A lysine surrounded by acidic neighbours marks the binding site on this target, a SpoIIAA-like protein from Bacteroidota. Around it, helices and loops present a mix of charged, aromatic and aliphatic side chains.

Target sequence: MVSTKITASSWHSEKRLLITHISGDIEKEDIEQWEASFRNALDQIEDNSTFKIFINMHGFKAVNLDAHKRFRAVIPLTLADYGWKTGYLGLFEEEAKTMTFKNTRGIQCVGAAHSHQDETKMELYETRFSSDRERFFTNPEEAMQWIDGWQIPNQEKKEIAKLQSRNNDMAAN

The starting design is a 66-residue minibinder: MEENLSKEEIAKEIYRLAELIKNEKIREKILKKFDKSKEKLSESDLLNTLYSVLDIVENEKYGFIP

Predicted complex (target, then binder):
Amino acid sequence: MVSTKITASSWHSEKRLLITHISGDIEKEDIEQWEASFRNALDQIEDNSTFKIFINMHGFKAVNLDAHKRFRAVIPLTLADYGWKTGYLGLFEEEAKTMTFKNTRGIQCVGAAHSHQDETKMELYETRFSSDRERFFTNPEEAMQWIDGWQIPNQEKKEIAKLQSRNNDMAAN
Amino acid sequence: MEENLSKEEIAKEIYRLAELIKNEKIREKILKKFDKSKEKLSESDLLNTLYSVLDIVENEKYGFIP
Repeated sequence: MVSTKITASSWHSEKRLLITHISGDIEKEDIEQWEASFRNALDQIEDNSTFKIFINMHGFKAVNLDAHKRFRAVIPLTLADYGWKTGYLGLFEEEAKTMTFKNTRGIQCVGAAHSHQDETKMELYETRFSSDRERFFTNPEEAMQWIDGWQIPNQEKKEIAKLQSRNNDMAAN
Repeated sequence: MEENLSKEEIAKEIYRLAELIKNEKIREKILKKFDKSKEKLSESDLLNTLYSVLDIVENEKYGFIP
């Protein structure tokens, strides 16, 4: 009858995987708690490293429009602080170039999986915004399987290593 | 959008927004699914259907944040 609310996040360093989970009948205050848990998990990531993320929204329902609007901004705005452009921002590259992106503590998000029960929305997002680094699923077990097995492409590993080498040289003088 | 909308008002807005969707496959899928289920949906389910359709319309037009 009453849905169990979930607003939990966890960092799994051996897998380089952050799992963030929001579910149930969610009010604005629950979203603030979820965002705090998400940022707390991000704080556990080592400086100058990378992570992949599973954004599990399966079972999420907003209790009102204000909660919905608050909810939909959390992931893209938070991950922009970790060098991640959502698939949405890739379509509006000119606007995205004026948006502030940074690599908090030198940390970069490199891959993402999303899950949510709305089949129509997820099919649209998968068609328009997916890439070899970002996928959208209705089934959270499928999303977890994909992101758990996902590995950063070799060319991107080389680019990240090059940037980290430049940062180390600058820090050393 | 008023927080105290009746189920009838919510349903009307769902139809209005769905008709704005340019992608015919997505629009028809939403409309068909909604016609089939609307009488059985709770107010909460109706509201979240509305929010999902709103996101689709905005993402189709502007590629909005998921």

The binder docks mainly through its third helix, where D55 pairs with that lysine, target K121. All structures and outcomes here are a model's predictions, and none has been checked by experiment.

## Trial 1: Along the third helix

What does L47K+D55E+Y62F do to the starting design?

Result: It is far less likely to bind, by the model, and no reliable pose emerges. Binder D55 had hydrogen-bonded to target H68 and formed salt bridges with R72 and K121, while binder L47 and Y62 made little contact. The longer glutamate may misfit that network, though it is not tested alone.

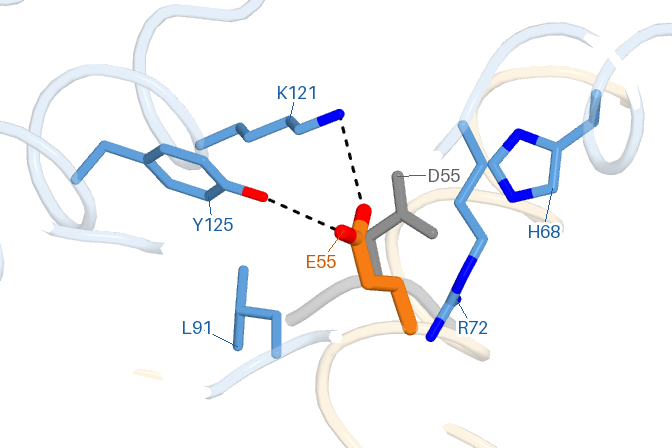
D55E near target H68, R72 and K121, with the old side chain gray, the new one orange and target residues blue. Each close-up shows one of several predicted models, with close polar atoms joined by dashes; the text goes by what most predictions agree on, which may be fewer bonds.

## Trial 2: Proline at 59

How does N59P fare?

Result: It underperforms badly in silico. A hydrogen bond to target Y125 gives way to contact with L91 and a backbone bond to R72. The binder shifts, and its E58 loses a salt bridge to target R72. Proline, lacking a backbone NH, probably distorts the helix.

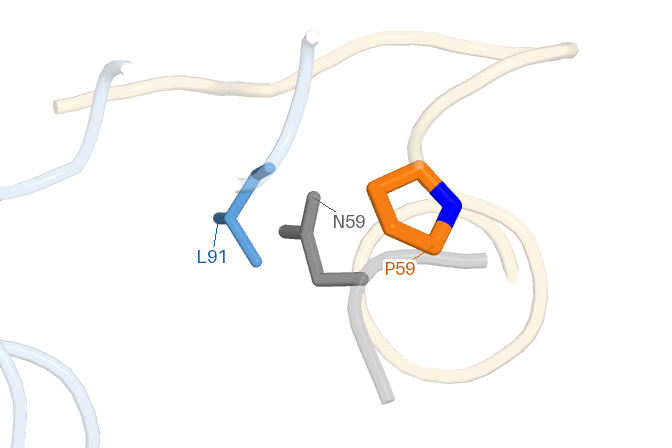
N59P beside target L91, with the old binder overlaid on the new pose.

## Trial 3: Helix and tail

What happens with I56M+N59S+I65P?

Result: The combination is expected to enhance affinity and becomes the current lead. Binder M56 keeps target L124 and adds K121. Binder S59 trades the hydrogen bond to target Y125 for packing against Y125 and F129, plus a backbone bond to R128. In the tail, position 65 leaves target R72 for Y125, F129 and F136. Covering this aromatic patch plausibly helps, but the trial cannot divide the credit.

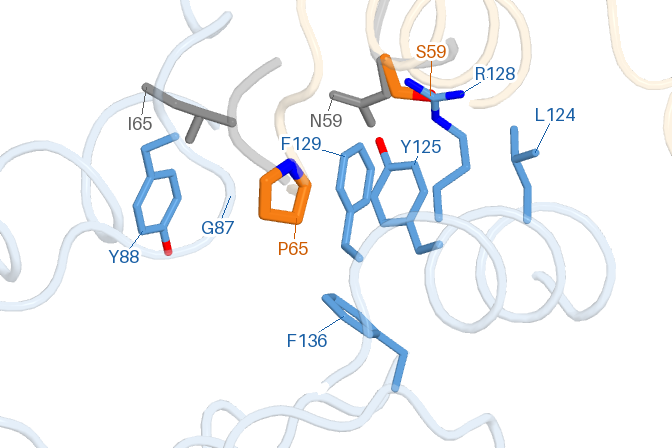
I65P and N59S near target Y125, R128, F129 and F136, with the old binder overlaid on the new pose.

## Trial 4: Tryptophan at 48

What is the effect of N48W?

Result: The predicted effect is strongly negative. Binder N48 had rested against target K61 and hydrogen-bonded to the backbone of A62. With tryptophan the model finds no convincing placement, perhaps because the ring is too bulky for this loop.

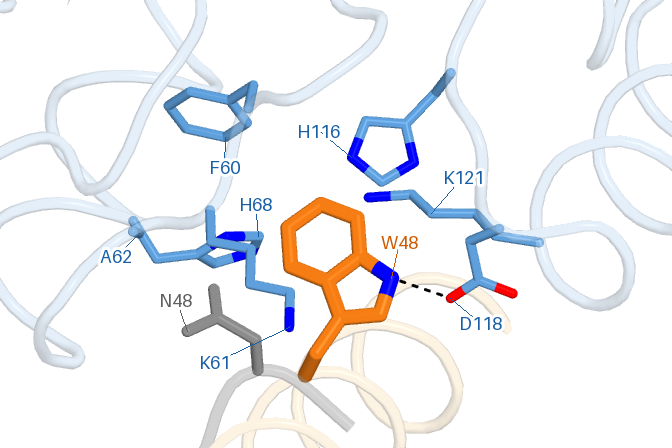
N48W near target K61, A62 and H116.

## Trial 5: Asparagine at 52

How does S52N compare with the current lead?

Result: It outperforms in silico and is carried forward. Serine hydrogen-bonded to target D118, whereas asparagine bonds to and packs against both D118 and K121. An amide can donate to a carboxylate while accepting from a lysine, which likely suits this pair. Binder M56 also gains contact with target T120.

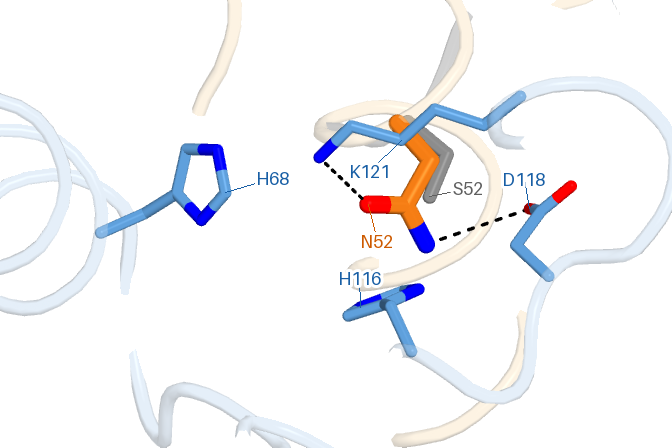
S52N beside target D118 and K121.

## Trial 6: Threonine in the tail

Does F64T make a difference?

Result: The predicted effect is neutral, so it is not kept. Position 64 loses its backbone hydrogen bond with target G87, and binder P65 leaves target Y125. Both contacts appear dispensable.

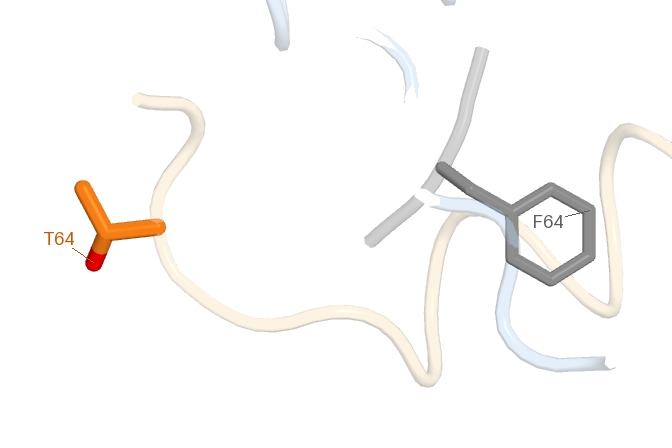
F64T, with the old binder overlaid on the new pose.

## Trial 7: Tyrosine out, tyrosine in

What comes of Y51L+S59A+P66Y?

Result: It performs about equally in silico, and the current lead stays. Binder L51 retains only target H68 from the tyrosine's contacts, while A59 preserves those of the serine. Binder Y66 moves from target Y125 to M57, R72, I75, P76 and H114. Gains may offset losses, or each mutation may matter little.

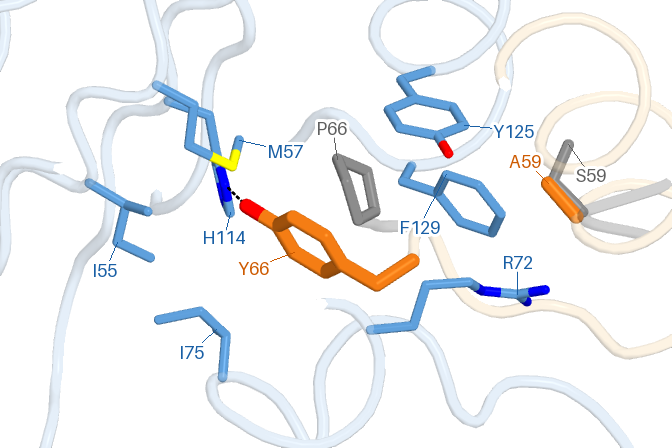
P66Y and S59A near target M57, H114, Y125 and F129.

## Trial 8: Lysines and a tyrosine

How does the binder respond to I26K+N48Y+F64K?

Result: It is much less likely to bind, by the model, with no dependable pose. Binder I26 had packed against target E123 and L124, and binder N48 and F64 had bonded to the target's backbone. Added charge, bulk at 48 or both could be responsible.

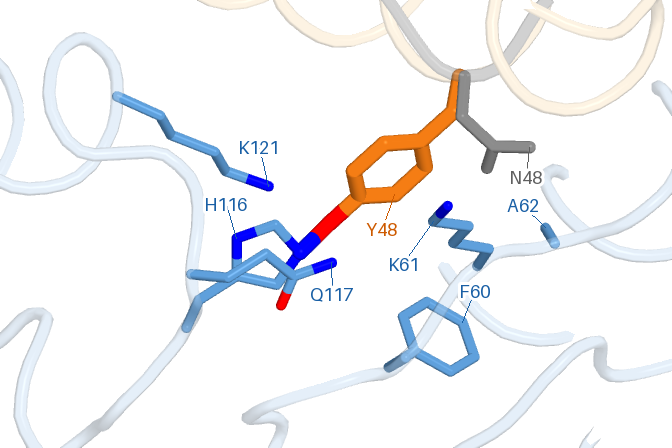
N48Y near target K61, A62 and H116.

## Trial 9: The first helix

What does A11V change?

Result: Predicted affinity is about the same, and the mutation is dropped. Neither side chain makes lasting contact with the target.

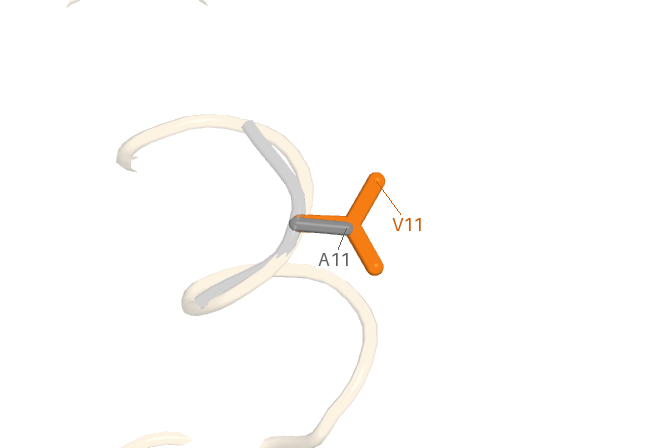
A11V, with no target residue close enough to draw.

## Trial 10: Leucine at 51

What does Y51L do alone?

Result: It roughly matches the current lead in silico without replacing it. Leucine still touches target L65 and H68 but gives up A62, N64 and the hydrogen bond to L65's backbone. Binder L47 picks up target N64, so nonpolar packing may be enough here.

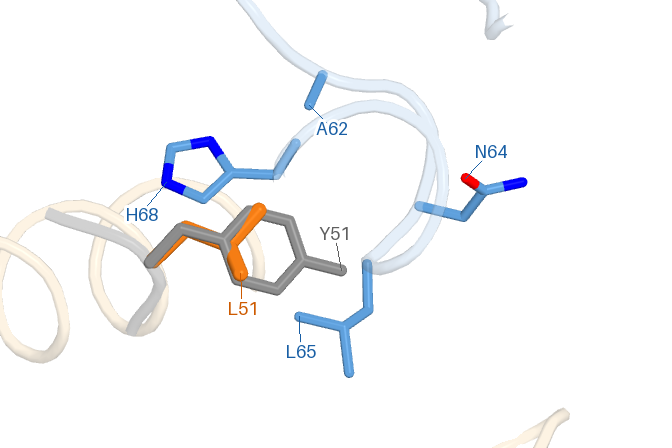
Y51L against target A62, N64, L65 and H68.

## Trial 11: Tyrosine at the terminus

And P66Y by itself?

Result: It is about as likely to bind, by the model, and proline stays. Tyrosine exchanges packing against target Y125 for a backbone bond to it and reaches M57 and H114. That wider reach brings no evident benefit.

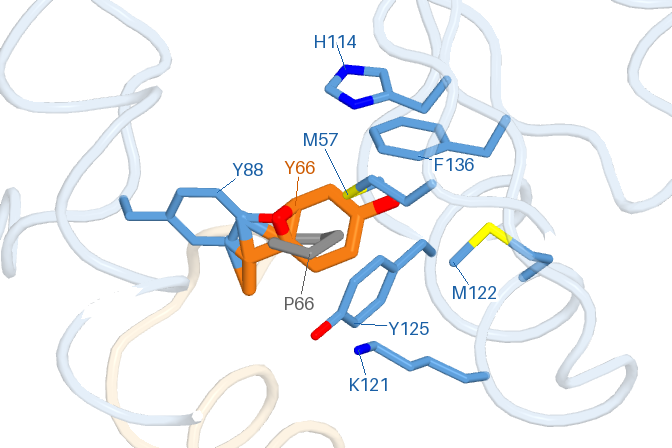
P66Y near target M57, H114 and Y125.

## Trial 12: Alanine at 59

How does S59A do on its own?

Result: The predicted effect is negligible, and serine remains. Alanine still sits against target Y125 and F129, although the backbone bond to R128 disappears. The hydroxyl seems unnecessary.

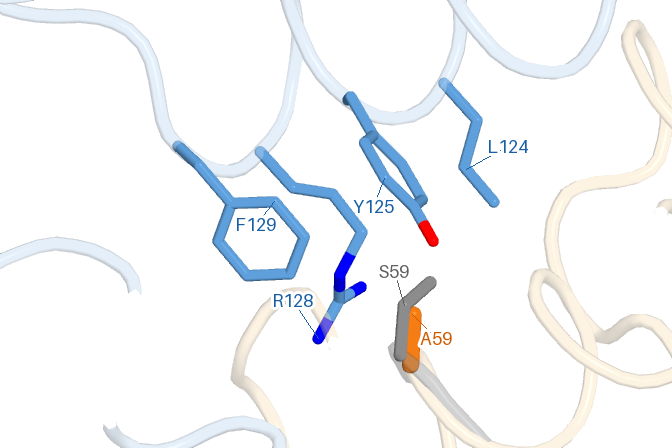
S59A beside target Y125, R128 and F129.

## Trial 13: Isoleucine at 56

What follows from the reversion M56I?

Result: It is expected to reduce affinity. Both residues touch target T120, K121 and L124, so the local contacts do not explain the drop. Elsewhere, binder N23, E60 and P65 lose target L124, R128 and Y125, respectively. Flexible methionine may seat the helix better than branched isoleucine.

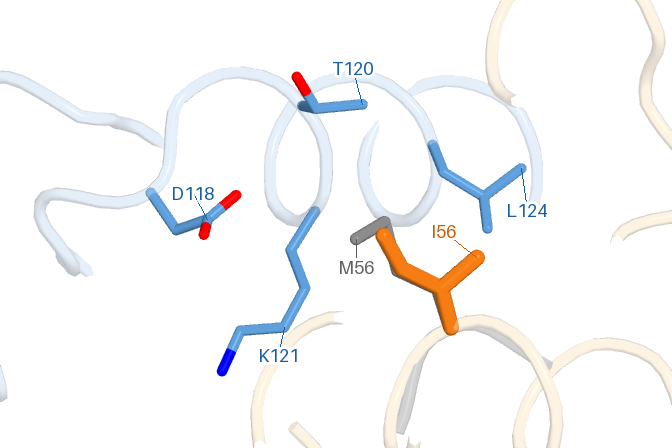
M56I against target T120, K121 and L124.

## Trial 14: Changing charges

Where does K29E+Y51E+Y62K leave the design?

Result: It underperforms by a wide margin in silico, and its docking becomes uncertain. Binder K29 had paired with target E123, which a glutamate would likely repel. Binder Y51 and Y62 had lain against target L65 and G90, respectively, where charge may be costly to bury. No single mutation can be blamed.

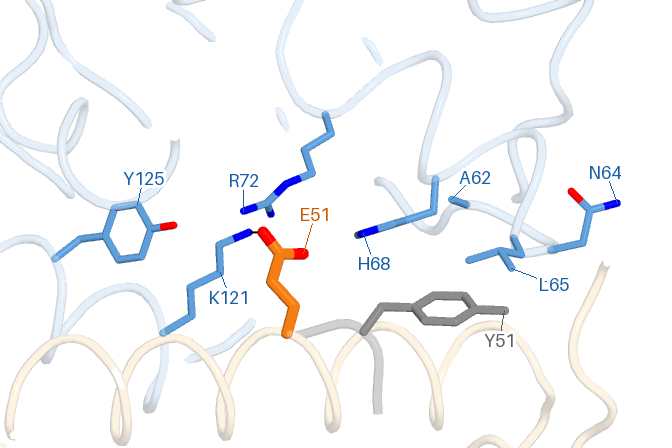
Y51E near target A62, N64, L65 and H68.

## Trial 15: The second helix

Does S37E matter?

Result: Little change in affinity is expected, and the current lead stands. Position 37 has no consistent target contact before or after.

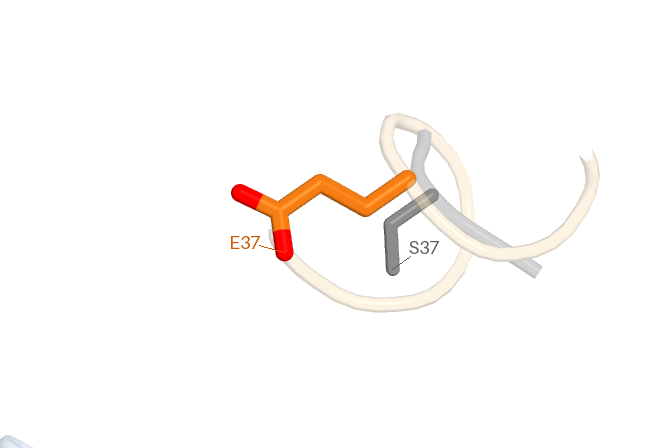
S37E, with no target residue within drawing range.

## Trial 16: Glutamate at 54

What about L54E?

Result: It comes out about level in silico and is not adopted. Leucine only grazes target R72, and glutamate only brushes L65, suggesting a peripheral position that tolerates charge.

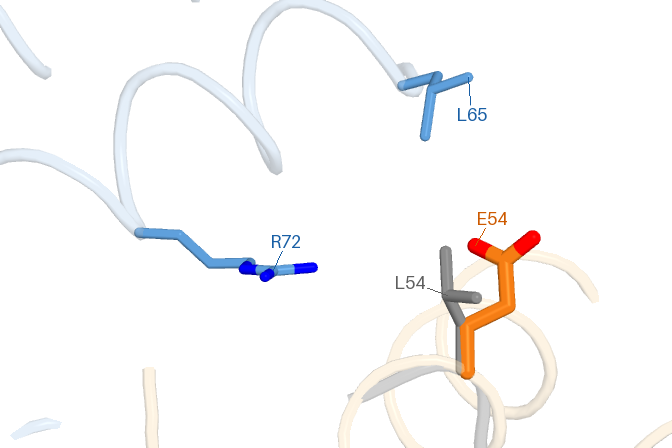
L54E near target L65 and R72.

## Trial 17: Nonpolar substitutions

How does M56I+E60F+Y62F perform?

Result: The predicted effect is negative. Binder F60 keeps target R128 and adds L124, but binder F62 leaves target G90. Binder K25 and I26 lose target E123, and binder N23 loses target L124. Since M56I underperforms alone, it may account for the decline.

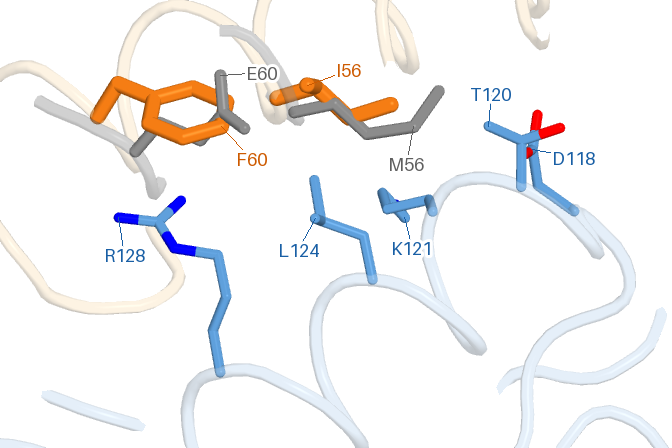
M56I and E60F near target K121, L124 and R128.

## Trial 18: Tyrosine at 48

What does N48Y do without other mutations?

Result: It is less likely to bind, by the model. Tyrosine keeps target K61, reaches H116 and hydrogen-bonds to Q117, but forfeits the bond to A62's backbone. Together with N48W, this suggests that a compact amide fits here better than a large ring.

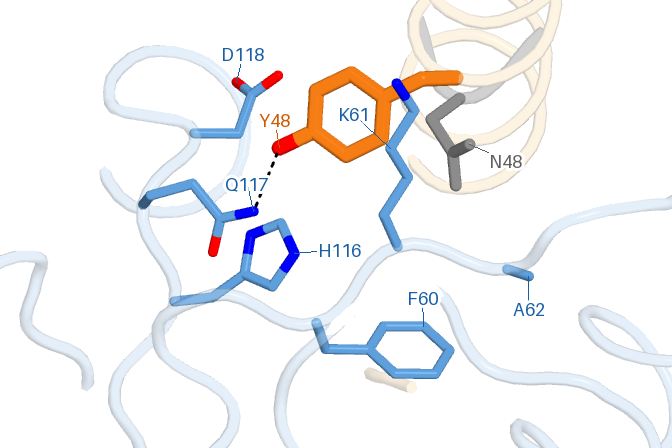
N48Y among target K61, A62, H116 and Q117.

## Trial 19: Smaller side chains

What is the outcome of Y51L+E58D+S59A?

Result: Expected affinity barely moves, and the current lead is retained. Binder D58 preserves the salt bridge to target R72, binder L51 touches target H68, and binder A59 stays against target Y125 and F129. The shorter acid apparently reaches far enough.

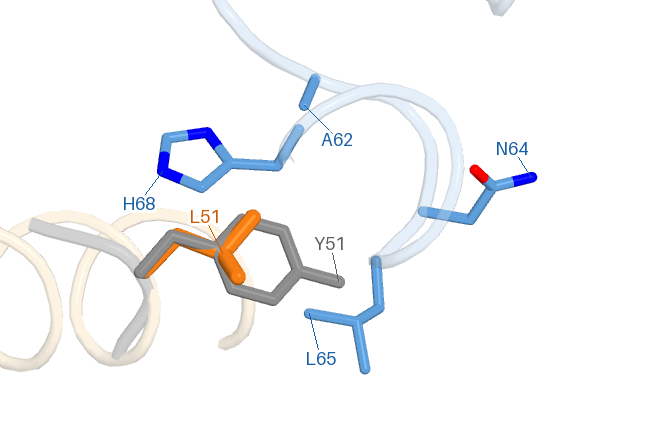
Y51L near target L65 and H68.

## The best design

The best design carries S52N+I56M+N59S+I65P and far outperforms the start in silico, with a confidently modelled interface.

Final sequence: MEENLSKEEIAKEIYRLAELIKNEKIREKILKKFDKSKEKLSESDLLNTLYNVLDMVESEKYGFPP

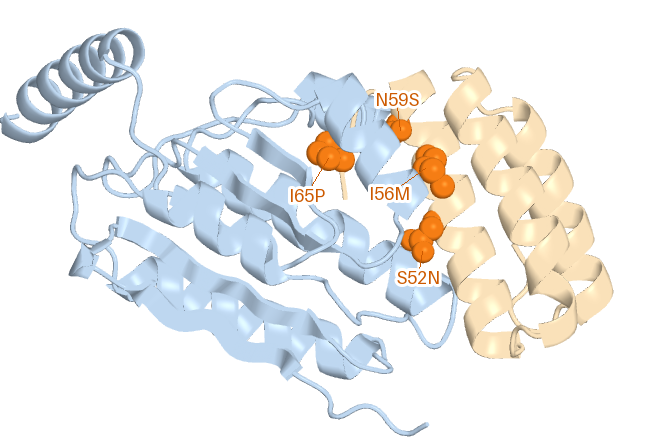
The final complex, with the target pale blue, the binder pale orange and the mutated side chains as orange spheres.

## What this target wants

The predictions favor a helix with well-matched polar side chains at its centre. Asparagine at 48 bonds to the backbone of target A62, and asparagine at 52 bridges target D118 and K121. Aspartate at 55 engages target H68, R72 and K121, though it is never varied alone. Methionine is preferred over isoleucine at 56, against target T120, K121 and L124.

Around that centre, binder position 51 accepts tyrosine or leucine, 58 either acid, and 59 serine or alanine. Proline at 65 lies on the target's aromatic patch, though its individual contribution is unknown. Binder K25 and K29 complement target E123, as binder D45 does target K61.

The predictions argue against large aromatics at 48, isoleucine at 56 and proline at 59. With less certainty, since they appear only in combinations, they also discourage D55E, charge reversal at 29, and new charges at 26, 51 or 62.